User: The target is heat shock protein Hsp20 from a candidate-phyla bacterium.

Target sequence: MKNDSFDNDNIDSFIDDFIGFSKVLSFRRTHLIPPADIYEVKERFIIVVEIPGMEKKDISLTVSDDILILKGEKKRKTFLENDICYYHMEIEYGPFERRFKIPSNSDIDNMEVEYKNGFLRIELPLVYKKIKKIKIE

Starting nanobody, numbered straight along the chain: EVQLVESGGGLVQTGDSLRLSCAASGSDYIFLNMAWFRQAPGKQRELVARVTATDKLDYADFAKVRFTISRDTAKQTVYLQMSSLRPEDTAVYYCAVPLSGQAYWGQGTQVTVSS

The predicted pose of the binder on its target:
């Protein structure tokens, strides 16, 4: 893991939340930070990442131990050849990497991943071991 | 709506090699867990090989030495490289993906190995 775990991305996110105007400064970041919601419902662990404008083939997901690593690059269209006069530029592009800690009881072999309408939905079934009735009875 | 299309089967001779392909399409899902099964005439369908989301490879005993599974996630395609084919490998080969607690199967591709 890189020293980026020293929370450079998290610091930028806190600044953006605290000072909305600092979003102009965050346009100079070296990588995109796609927003995500993480929740559990009906014995499933769910991560939803908002990252519009991707193709499925450009999204990389790997799982190492209890860390799910999401990588990719959101590329600006480069094949429009004319001189471009930008009047406003707010869409964020660039490489991204998100790391999510997942529960140790996740059934990784049955992970389901869907990319639809700009949302990446990652769903992991959770295995709840009943306390073994070690039949002292 | 998941659609799995196997290809690469055919009639070959003992000792030949074949590479099977299975492409997943028609779905917003990104499949990371993919498997090959086979079914010989009069026998039960059996696992050949699978690849998991953590890139773990599992092989049936008969396949461990002679077959190799691989996956290209960008193409949503799983491959089975079969080497040193034997007549007992004659079967319909199916790819499978898990989705929502169910296994989805392709139509299968026939592999016939002659003596």
């Amino acid at each position: 893991m890189k020293n980026d775990s020293f929370d450079n991305d998290n610091i930028d996110s806190f600044i953006d939340d605290f000072i909305g105007f600092s979003k102009v400064l965050s346009f100079r970041r070296t990588h995109l930070i796609p927003p995500a919601d993480i929740y559990e419902v009906k014995e499933r662990f769910i991560i939803v990442v908002e990252i519009p404008g991707m193709e499925k083939k450009d999204i990389s997901l790997t799982v190492s131990d209890d860390i799910l690593i999401l990588k990719g690059e959101k590329k600006r269209k480069t094949f429009l050849e004319n001189d471009i006069c930008y009047y406003h530029m707010e869409i964020e592009y660039g490489p991204f990497e998100r790391r999510f800690k997942i529960p140790s009881n996740s059934d990784i072999d049955n992970m389901e991943v869907e990319y639809k309408n700009g949302f990446l939905r990652i769903e992991l079934p959770l295995v709840y071991k009943k306390i073994k009735k070690i039949k002292i009875e | 709506e998941v659609q799995l299309v196997e290809s690469g089967g055919g009639l070959v001779q003992t000792g030949d090699s074949l590479r099977l392909s299975c492409a997943a399409s028609g779905s917003d899902y990104i499949f990371l867990n993919m498997a090959w099964f086979r079914q010989a005439p009069g026998k039960q369908r059996e696992l050949v090989a699978r690849v998991t989301a953590t890139d773990k490879l599992d092989y049936a005993d008969f396949a461990k030495v002679r077959f190799t599974i691989s996956r290209d996630t960008a193409k949503q395609t799983v491959y089975l490289q079969m080497s040193s084919l034997r007549p007992e490998d004659t079967a319909v080969y199916y790819c499978a993906v898990p989705l929502s607690g169910q296994a989805y199967w392709g139509q299968g591709t026939q592999v016939t190995v002659s003596s």

Structures and effects alike are computed, by comparing how a structure prediction model rates each interface; none is measured.

The first mutant carries K to R at position 56 in CDR2 and S to R at position 100 in CDR3. Binder K56 has no lasting contact with the target, while the backbone of S100 hydrogen-bonds to target E112. Do these mutations improve complementarity at the interface?

Reply: No, predicted binding is about unchanged, so the starting design stays the incumbent. R56 forms a salt bridge with target D109. R100 keeps the backbone hydrogen bond and adds salt bridges to target E112 and E123, but it also sits near target R44. Repulsion between those two positive charges may offset some of the gain.

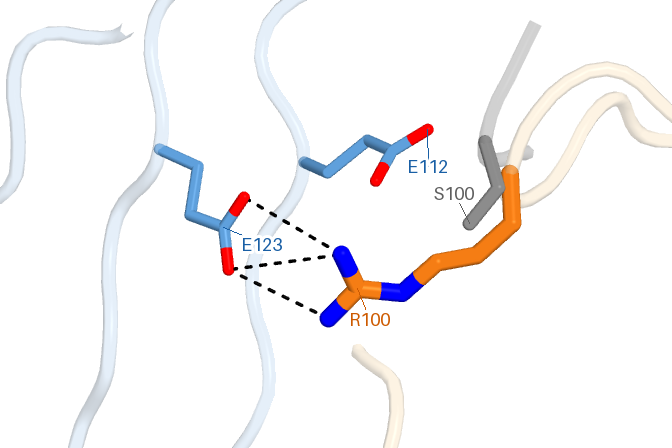
Close-up of S to R at position 100, with the old side chain in gray, the new one in orange and target residues E112 and E123 in blue. Only one of the repeated predictions is pictured each time, with dashes for its possible hydrogen bonds; a bond that most other predictions lack is treated as absent in the text.

User: Next, P to R at position 98 and S to R at position 100, both in CDR3. P98 only grazes target N110, and S100 has its backbone bond to E112. Does this pair reduce the binder's affinity for the target?

Reply: Yes, affinity is predicted to decrease, and the incumbent stays. The model can't place either arginine reliably, so there are no new contacts to read. S100R was also in the previous mutant, which held level, so P98R is the likelier problem, though neither mutation is tested alone.

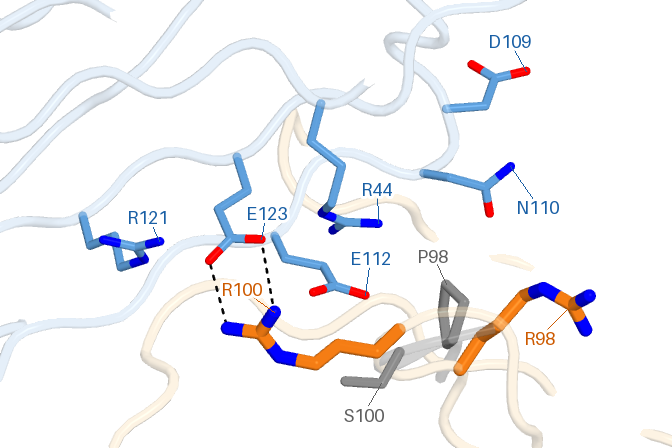
Close-up of S to R at position 100 and P to R at position 98, with target residues D109, N110 and E112 among those drawn.

User: Now T to G at position 54 in CDR2, again with S to R at position 100. T54 packs against target V63 and I108, and S100 is as before. Is binding to the target preserved?

Reply: Preserved and, by the prediction, improved. This mutant becomes the incumbent, so G54 and R100 carry forward. G54 makes only slight contact with V63 and I108, and R100 shows just the backbone hydrogen bond to E112. The listed contacts shrink rather than grow, so they don't explain the gain.

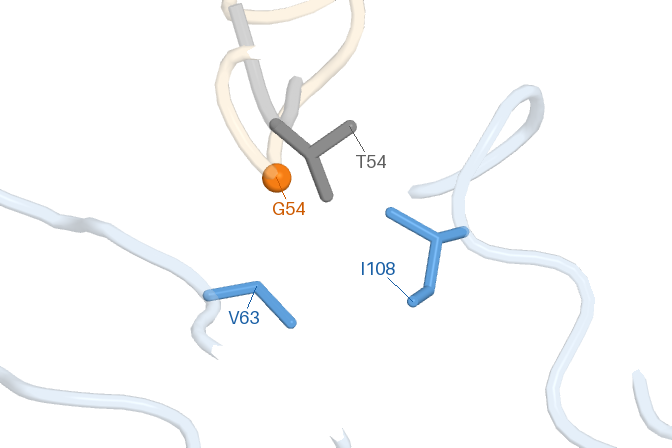
Close-up of T to G at position 54, with target residues V63 and I108.

User: On that incumbent, consider D to Q at position 28 in CDR1 and P to I at position 98. D28 packs on target E114 and K116, pairs backbone to backbone with Y115, and has its negative charge close to that of E114. P98 brushes target D109 and N110. Should this mutant bind worse than the incumbent?

Reply: Yes, far worse, according to the prediction, so the incumbent stands. Neither new side chain has a dependable position. Isoleucine offers nothing polar to D109 and N110, which may count against it, but the effect of Q28 can't be separated out.

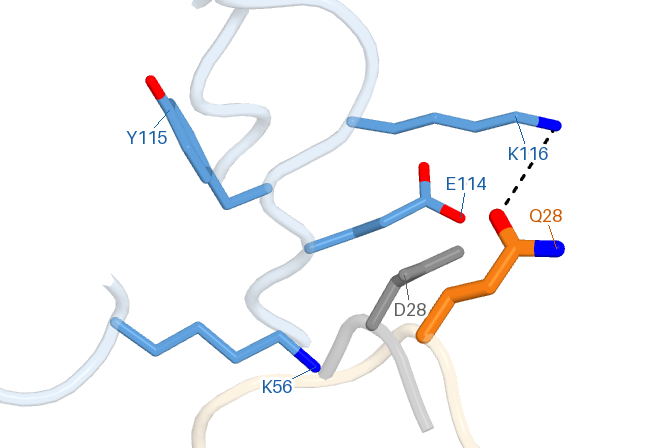
Close-up of D to Q at position 28, with target residues K56, E114, Y115 and K116.

User: What about K to R at position 56 with A to D at position 103 in CDR3? Neither K56 nor A103 of the binder holds a contact with the target. Does the pair improve complementarity?

Reply: Yes, predicted binding improves by a large margin, and R56 and D103 join the incumbent. R56 forms a salt bridge with target D109, and binder T52 now hydrogen-bonds to D109 too. D103 touches nothing, and L32, N33 and L99 each lose some packing. Opposite charges at R56 and D109 probably help, but the same salt bridge brought no gain in the first mutant, so the credit stays shared.

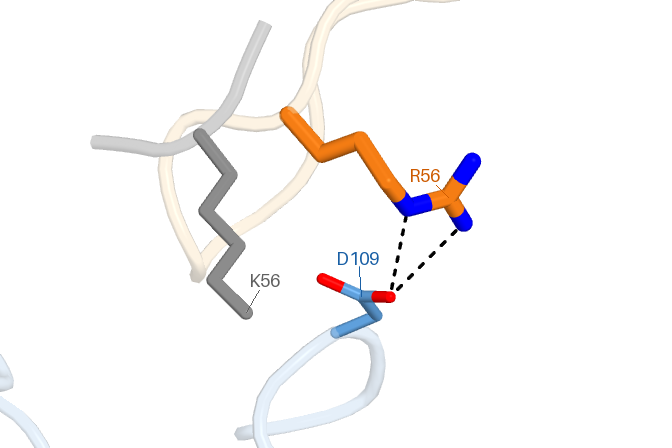
Close-up of K to R at position 56, with target residue D109.

User: Take S to N at position 27 and Y to F at position 29, both in CDR1, plus L to I at position 99 in CDR3. The backbones of S27 and Y29 both hydrogen-bond to target K56, Y29 also packs on V113 and E114, and L99 lightly touches E112. Do these reduce affinity?

Reply: Yes, affinity is predicted to fall sharply, and the incumbent stays. N27 loses its backbone hydrogen bond, and F29 keeps its own but no longer packs on V113. I99 contacts E112 as lightly as before. Binder N33 also loses its hydrogen bond to the backbone of D109. R100 gains a salt bridge with E114, which evidently doesn't compensate. Fewer hydrogen bonds may be part of the cause.

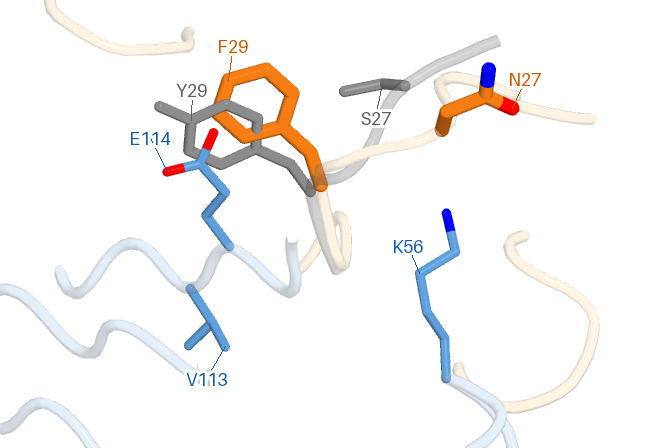
Close-up of Y to F at position 29 and S to N at position 27, with target residues K56, V113 and E114.

User: Next is D to S at position 28 with G to S at position 54. D28 keeps the contacts described earlier, and G54 lies lightly against target I108 and D109. Is binding preserved?

Reply: No, it's predicted to be greatly reduced, so the incumbent holds. Locally S28 looks good: it hydrogen-bonds to E114, packs on E114 and K116, and keeps the backbone pairing with Y115. S54 packs on I108. Elsewhere, Y29 loses its backbone bond to target K56, and A74 in the framework leaves K57. Those losses may matter, but they don't show which serine is responsible.

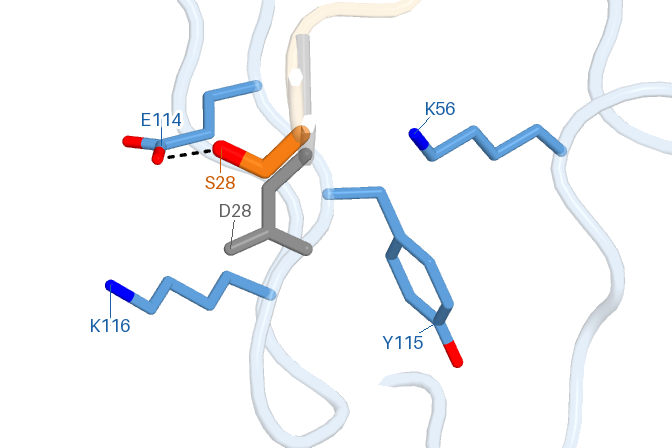
Close-up of D to S at position 28, with target residues K56, E114, Y115 and K116.

User: Y to F at position 29, L to A at position 32 in CDR1, and A to G at position 53 in CDR2 come together next. Y29 has its backbone bond to target K56 and packs on V113 and E114, L32 skims M111 and V113, and A53 packs on M111. Would this mutant bind worse than the incumbent?

Reply: Yes, it's predicted to be far worse, and the incumbent is kept. The altered residues have no trustworthy placement. All three mutations trim the side chain, so there may be too little left to cover M111 and V113.

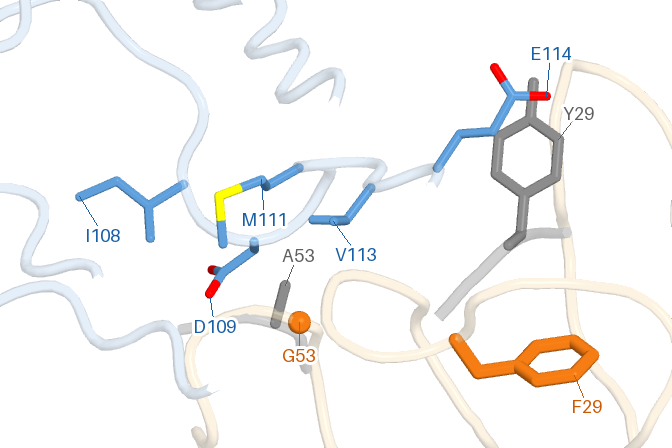
Y to F at position 29 and A to G at position 53, laid onto the earlier design's pose, with target residues M111, V113 and E114 among those drawn.

User: And larger residues: D to I at position 28, I to Y at position 30 in CDR1, and A to Y at position 53? I30 packs on target K56 and V113 and pairs with V113 through its backbone; D28 and A53 are as already described. Is complementarity better?

Reply: No, predicted binding worsens greatly, and the incumbent remains. None of the three new residues is placed with any certainty. Tyrosine is much bulkier than alanine and may crowd the surface near M111, but the other two changes could be equally at fault.

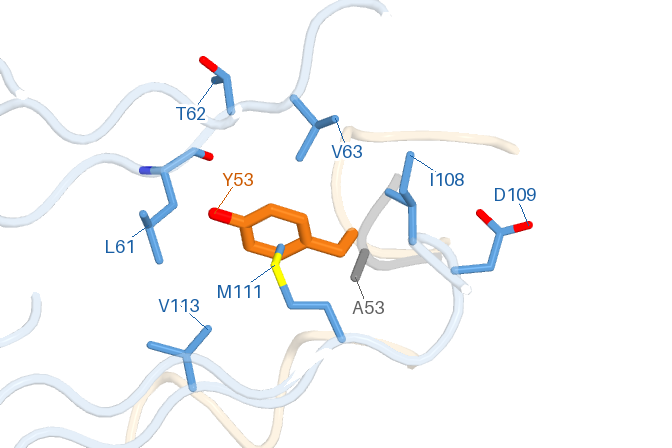
A to Y at position 53, laid onto the earlier design's pose, with target residues I108, D109 and M111 among those drawn.

User: Suppose D to S at position 28 and G to S at position 54 return, now with R to L at position 100. R100 holds its backbone bond to target E112. Does this triple mutant lose affinity?

Reply: Yes, a large loss is predicted, and the incumbent is unchanged. The model gives no firm position for any of the three. The two serines already came with a large loss when paired, so this result says little about L100.

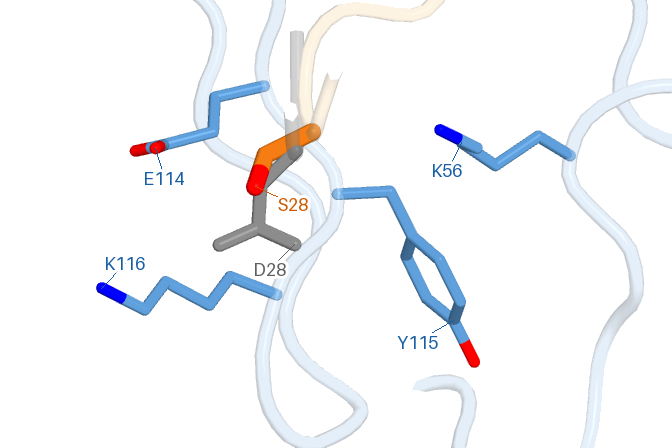
Close-up of D to S at position 28 in the triple mutant, with target residues K56, E114, Y115 and K116.

User: Consider N to T at position 33 in CDR1 and G to R at position 54. The N33 side chain hydrogen-bonds to the backbone of target D109 and M111, and G54 is in light contact with I108 and D109. Is binding preserved?

Reply: No, it's predicted to be reduced, though not drastically, so the incumbent stays. T33 keeps only the bond to D109. R54 packs on V63 and I108 and reaches the backbone of D65. Meanwhile T52 loses its hydrogen bond to D109, A53 leaves M111 and Y29 leaves V113. The long arginine may gain its contacts at the expense of its neighbors'.

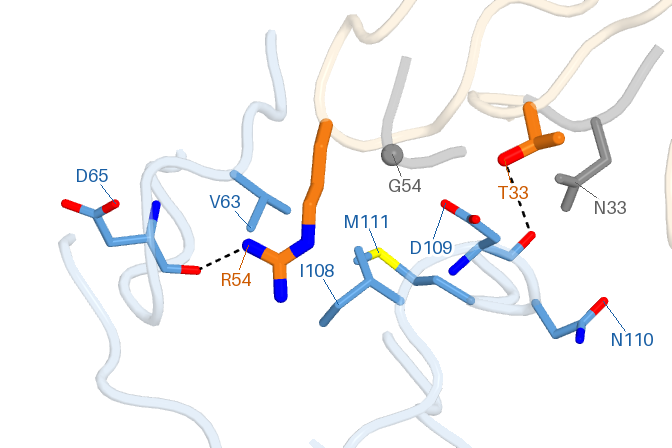
Close-up of G to R at position 54 and N to T at position 33, with target residues V63, D65, D109 and M111 among those drawn.

User: How about G to S at position 54 with R to L at position 100, leaving D28 alone? The old contacts are the same light touch at G54 and backbone bond at R100. Should it bind worse than the incumbent?

Reply: Yes, far worse by the prediction, and the incumbent survives. S54 packs on I108 and hydrogen-bonds to D109, and L100 retains the backbone bond to E112. What is missing is arginine's positive charge near acidic E112, a possible reason, although S54 may contribute.

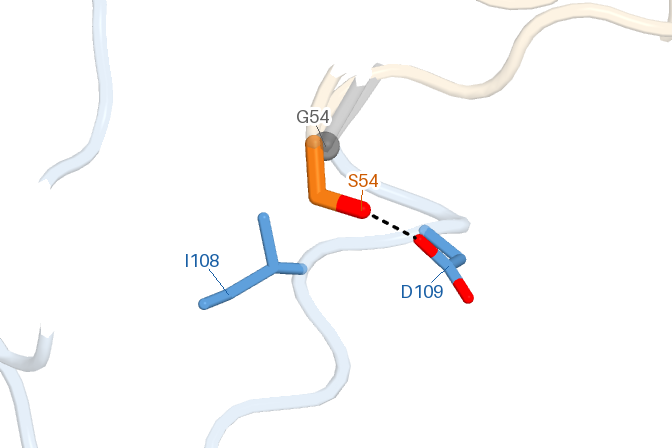
Close-up of G to S at position 54, with target residues I108 and D109.

User: Then D to T at position 28 with R to L at position 100? D28 still sits by E114, K116 and Y115, and R100 by E112. Any improvement in complementarity?

Reply: No, predicted binding worsens greatly, and the incumbent stays. Neither residue can be located with confidence. Leucine again removes the positive charge facing E112, which may hurt, but T28 isn't cleared.

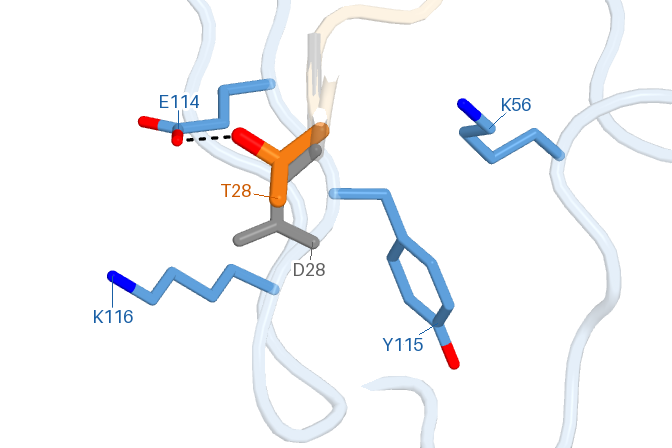
Close-up of D to T at position 28, with target residues K56, E114, Y115 and K116.

User: Now T to V at position 52 in CDR2 and R to Y at position 100. T52 hydrogen-bonds to target D109 and packs on it, and R100 has its backbone bond to E112. Does affinity drop?

Reply: Yes, a large drop is predicted, with no change of incumbent. The new contacts can't be resolved. Valine's side chain can't hydrogen-bond to D109 as threonine's can, a likely cost, while the share due to Y100 is unknown.

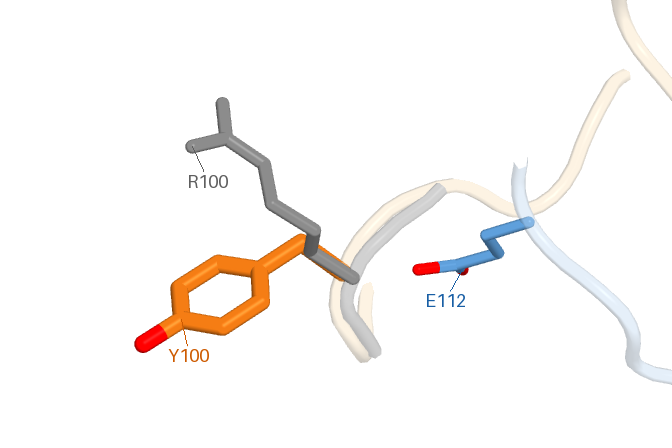
R to Y at position 100, laid onto the earlier design's pose, with target residue E112.

User: D to Y at position 28 and T to R at position 52 are next, at two sites whose contacts we've covered. Is binding preserved?

Reply: No, it's predicted to be far weaker, and the incumbent holds. R52 would bring a positive charge toward D109, yet the model settles on no clear position for it or for Y28. Both side chains are much larger than the ones they replace, so crowding is possible.

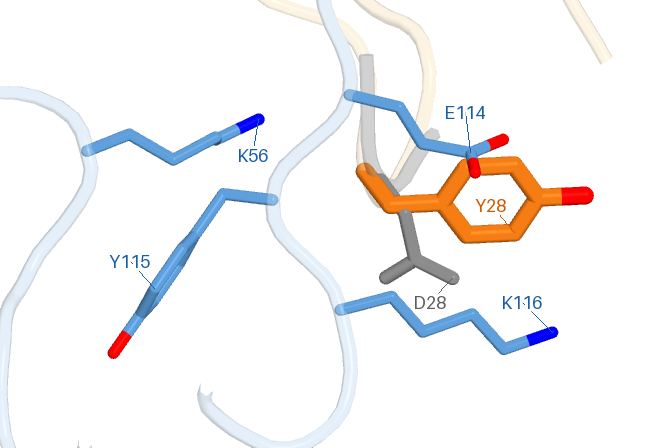
Close-up of D to Y at position 28, with target residues K56, E114, Y115 and K116.

User: Here is another triple: D to S at position 28, F to I at position 31 in CDR1, and P to R at position 98. D28 has its usual contacts, including the like charge of E114, while F31 and P98 hold none. Should this mutant bind worse than the incumbent?

Reply: No, it's predicted to bind better, and it becomes the incumbent with all three mutations. S28 hydrogen-bonds to E114, packs on E114 and K116, and keeps the backbone pairing with Y115. I31 and R98 still touch nothing lasting, and A53 now packs on D109. Replacing a negative charge beside E114 with a small polar group probably helps, but the other two changes aren't ruled out.

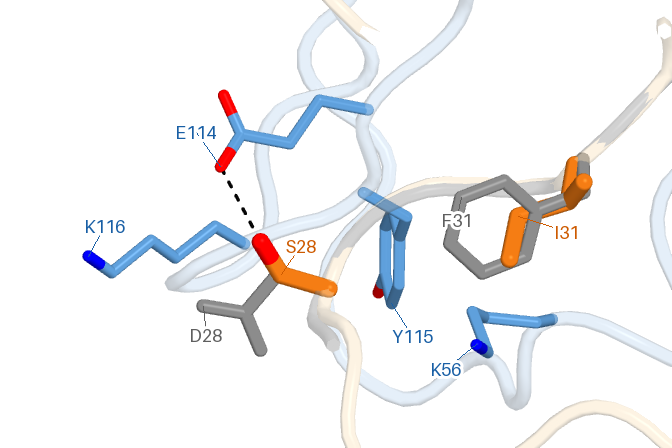
Close-up of D to S at position 28 and F to I at position 31, with target residues K56, E114, Y115 and K116.

User: On this incumbent, try N to E at position 33 and R to H at position 56. N33 hydrogen-bonds to the backbone of target D109, and R56 forms a salt bridge with D109. Does complementarity improve?

Reply: No, predicted binding worsens greatly, so the incumbent stays. E33 makes no durable contact, and H56 has a hydrogen bond to D109 in place of the salt bridge. R100 swaps its backbone bond to E112 for a salt bridge, and A53 leaves M111. A negative glutamate close to negative D109 is probably unfavorable.

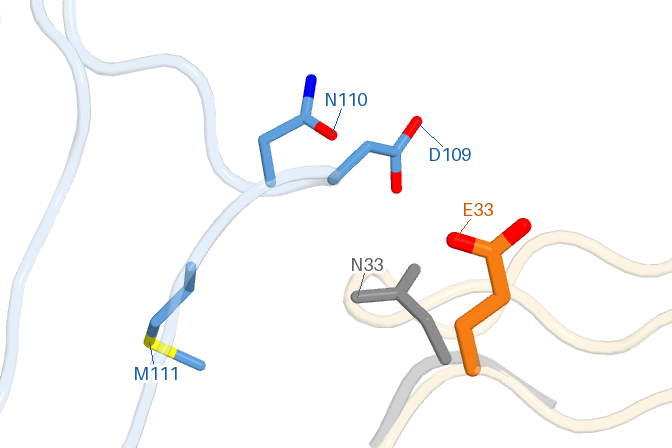
Close-up of N to E at position 33, with target residues D109, N110 and M111.

User: And L to R at position 32 with L to F at position 99? L32 lightly touches target M111 and V113, and L99 lightly touches E112. Is affinity reduced?

Reply: Yes, a large reduction is predicted, and the incumbent is retained. Neither side chain has a reliable position. A charged arginine is a poor match for greasy M111 and V113, which may be the reason, though F99 can't be excluded.

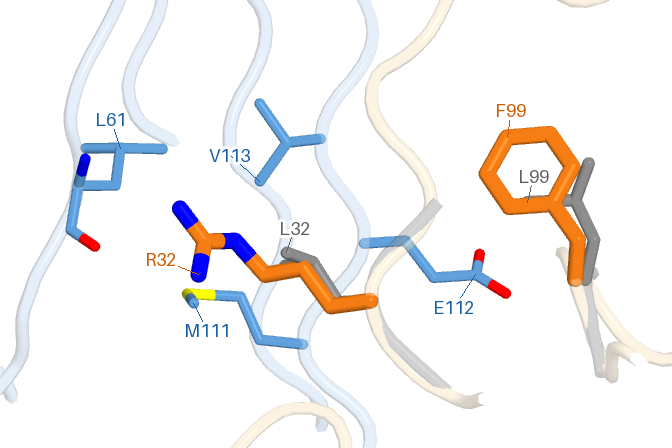
L to R at position 32 and L to F at position 99, laid onto the earlier design's pose, with target residues M111, E112 and V113 among those drawn.

User: Which design is best overall, and what does this target want from a binder?

Reply: The best is the last incumbent, with D28S, F31I, T54G, K56R, P98R, S100R and A103D. It's predicted to bind far better than the start.

Final nanobody: EVQLVESGGGLVQTGDSLRLSCAASGSSYIILNMAWFRQAPGKQRELVARVTAGDRLDYADFAKVRFTISRDTAKQTVYLQMSSLRPEDTAVYYCAVRLRGQDYWGQGTQVTVSS

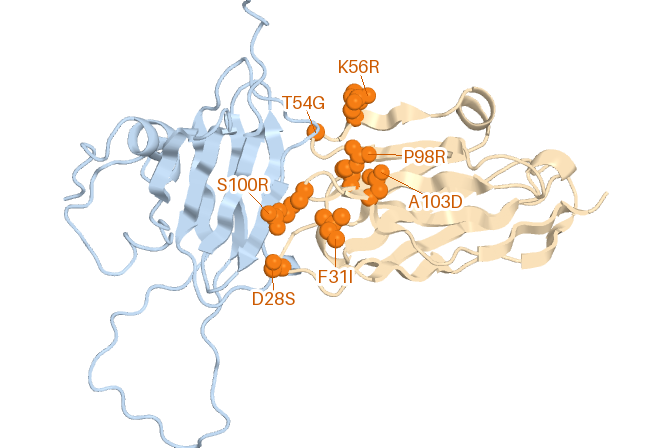
The whole final complex, with the target in pale blue, the binder in pale orange and the side chains that differ from the start as orange spheres.

The predictions favor a CDR1 that lines up backbone to backbone with the target. Residues 27 and 29 bond to target K56, 28 pairs with Y115, and 30 pairs with V113. At 28, a small polar serine suits the spot between E114 and K116, but it appears in losing mutants as well as the best one. Q, I, T and Y there all come with large losses, always alongside other changes. Y29 and I30 are best left alone.

The second anchor is target D109. N33 bonds to its backbone, T52 to the residue itself, and R56 adds an opposite charge. The predictions favor keeping all three and avoiding negative charge at 33. A53 suits its place near M111, where both a smaller and a larger residue accompany losses. Glycine is the best choice seen at 54; serine and arginine form more contacts there, yet only in mutants that do worse.

In CDR3, arginine at 100 fits beside acidic E112, and leucine or tyrosine there always accompanies a large loss. L32 and L99 touch the target only lightly, but no change tried at either helps. R98, I31 and D103 contact nothing lasting, so their value remains open. A new contact alone is weak evidence: several mutants gain one and are still predicted to bind worse.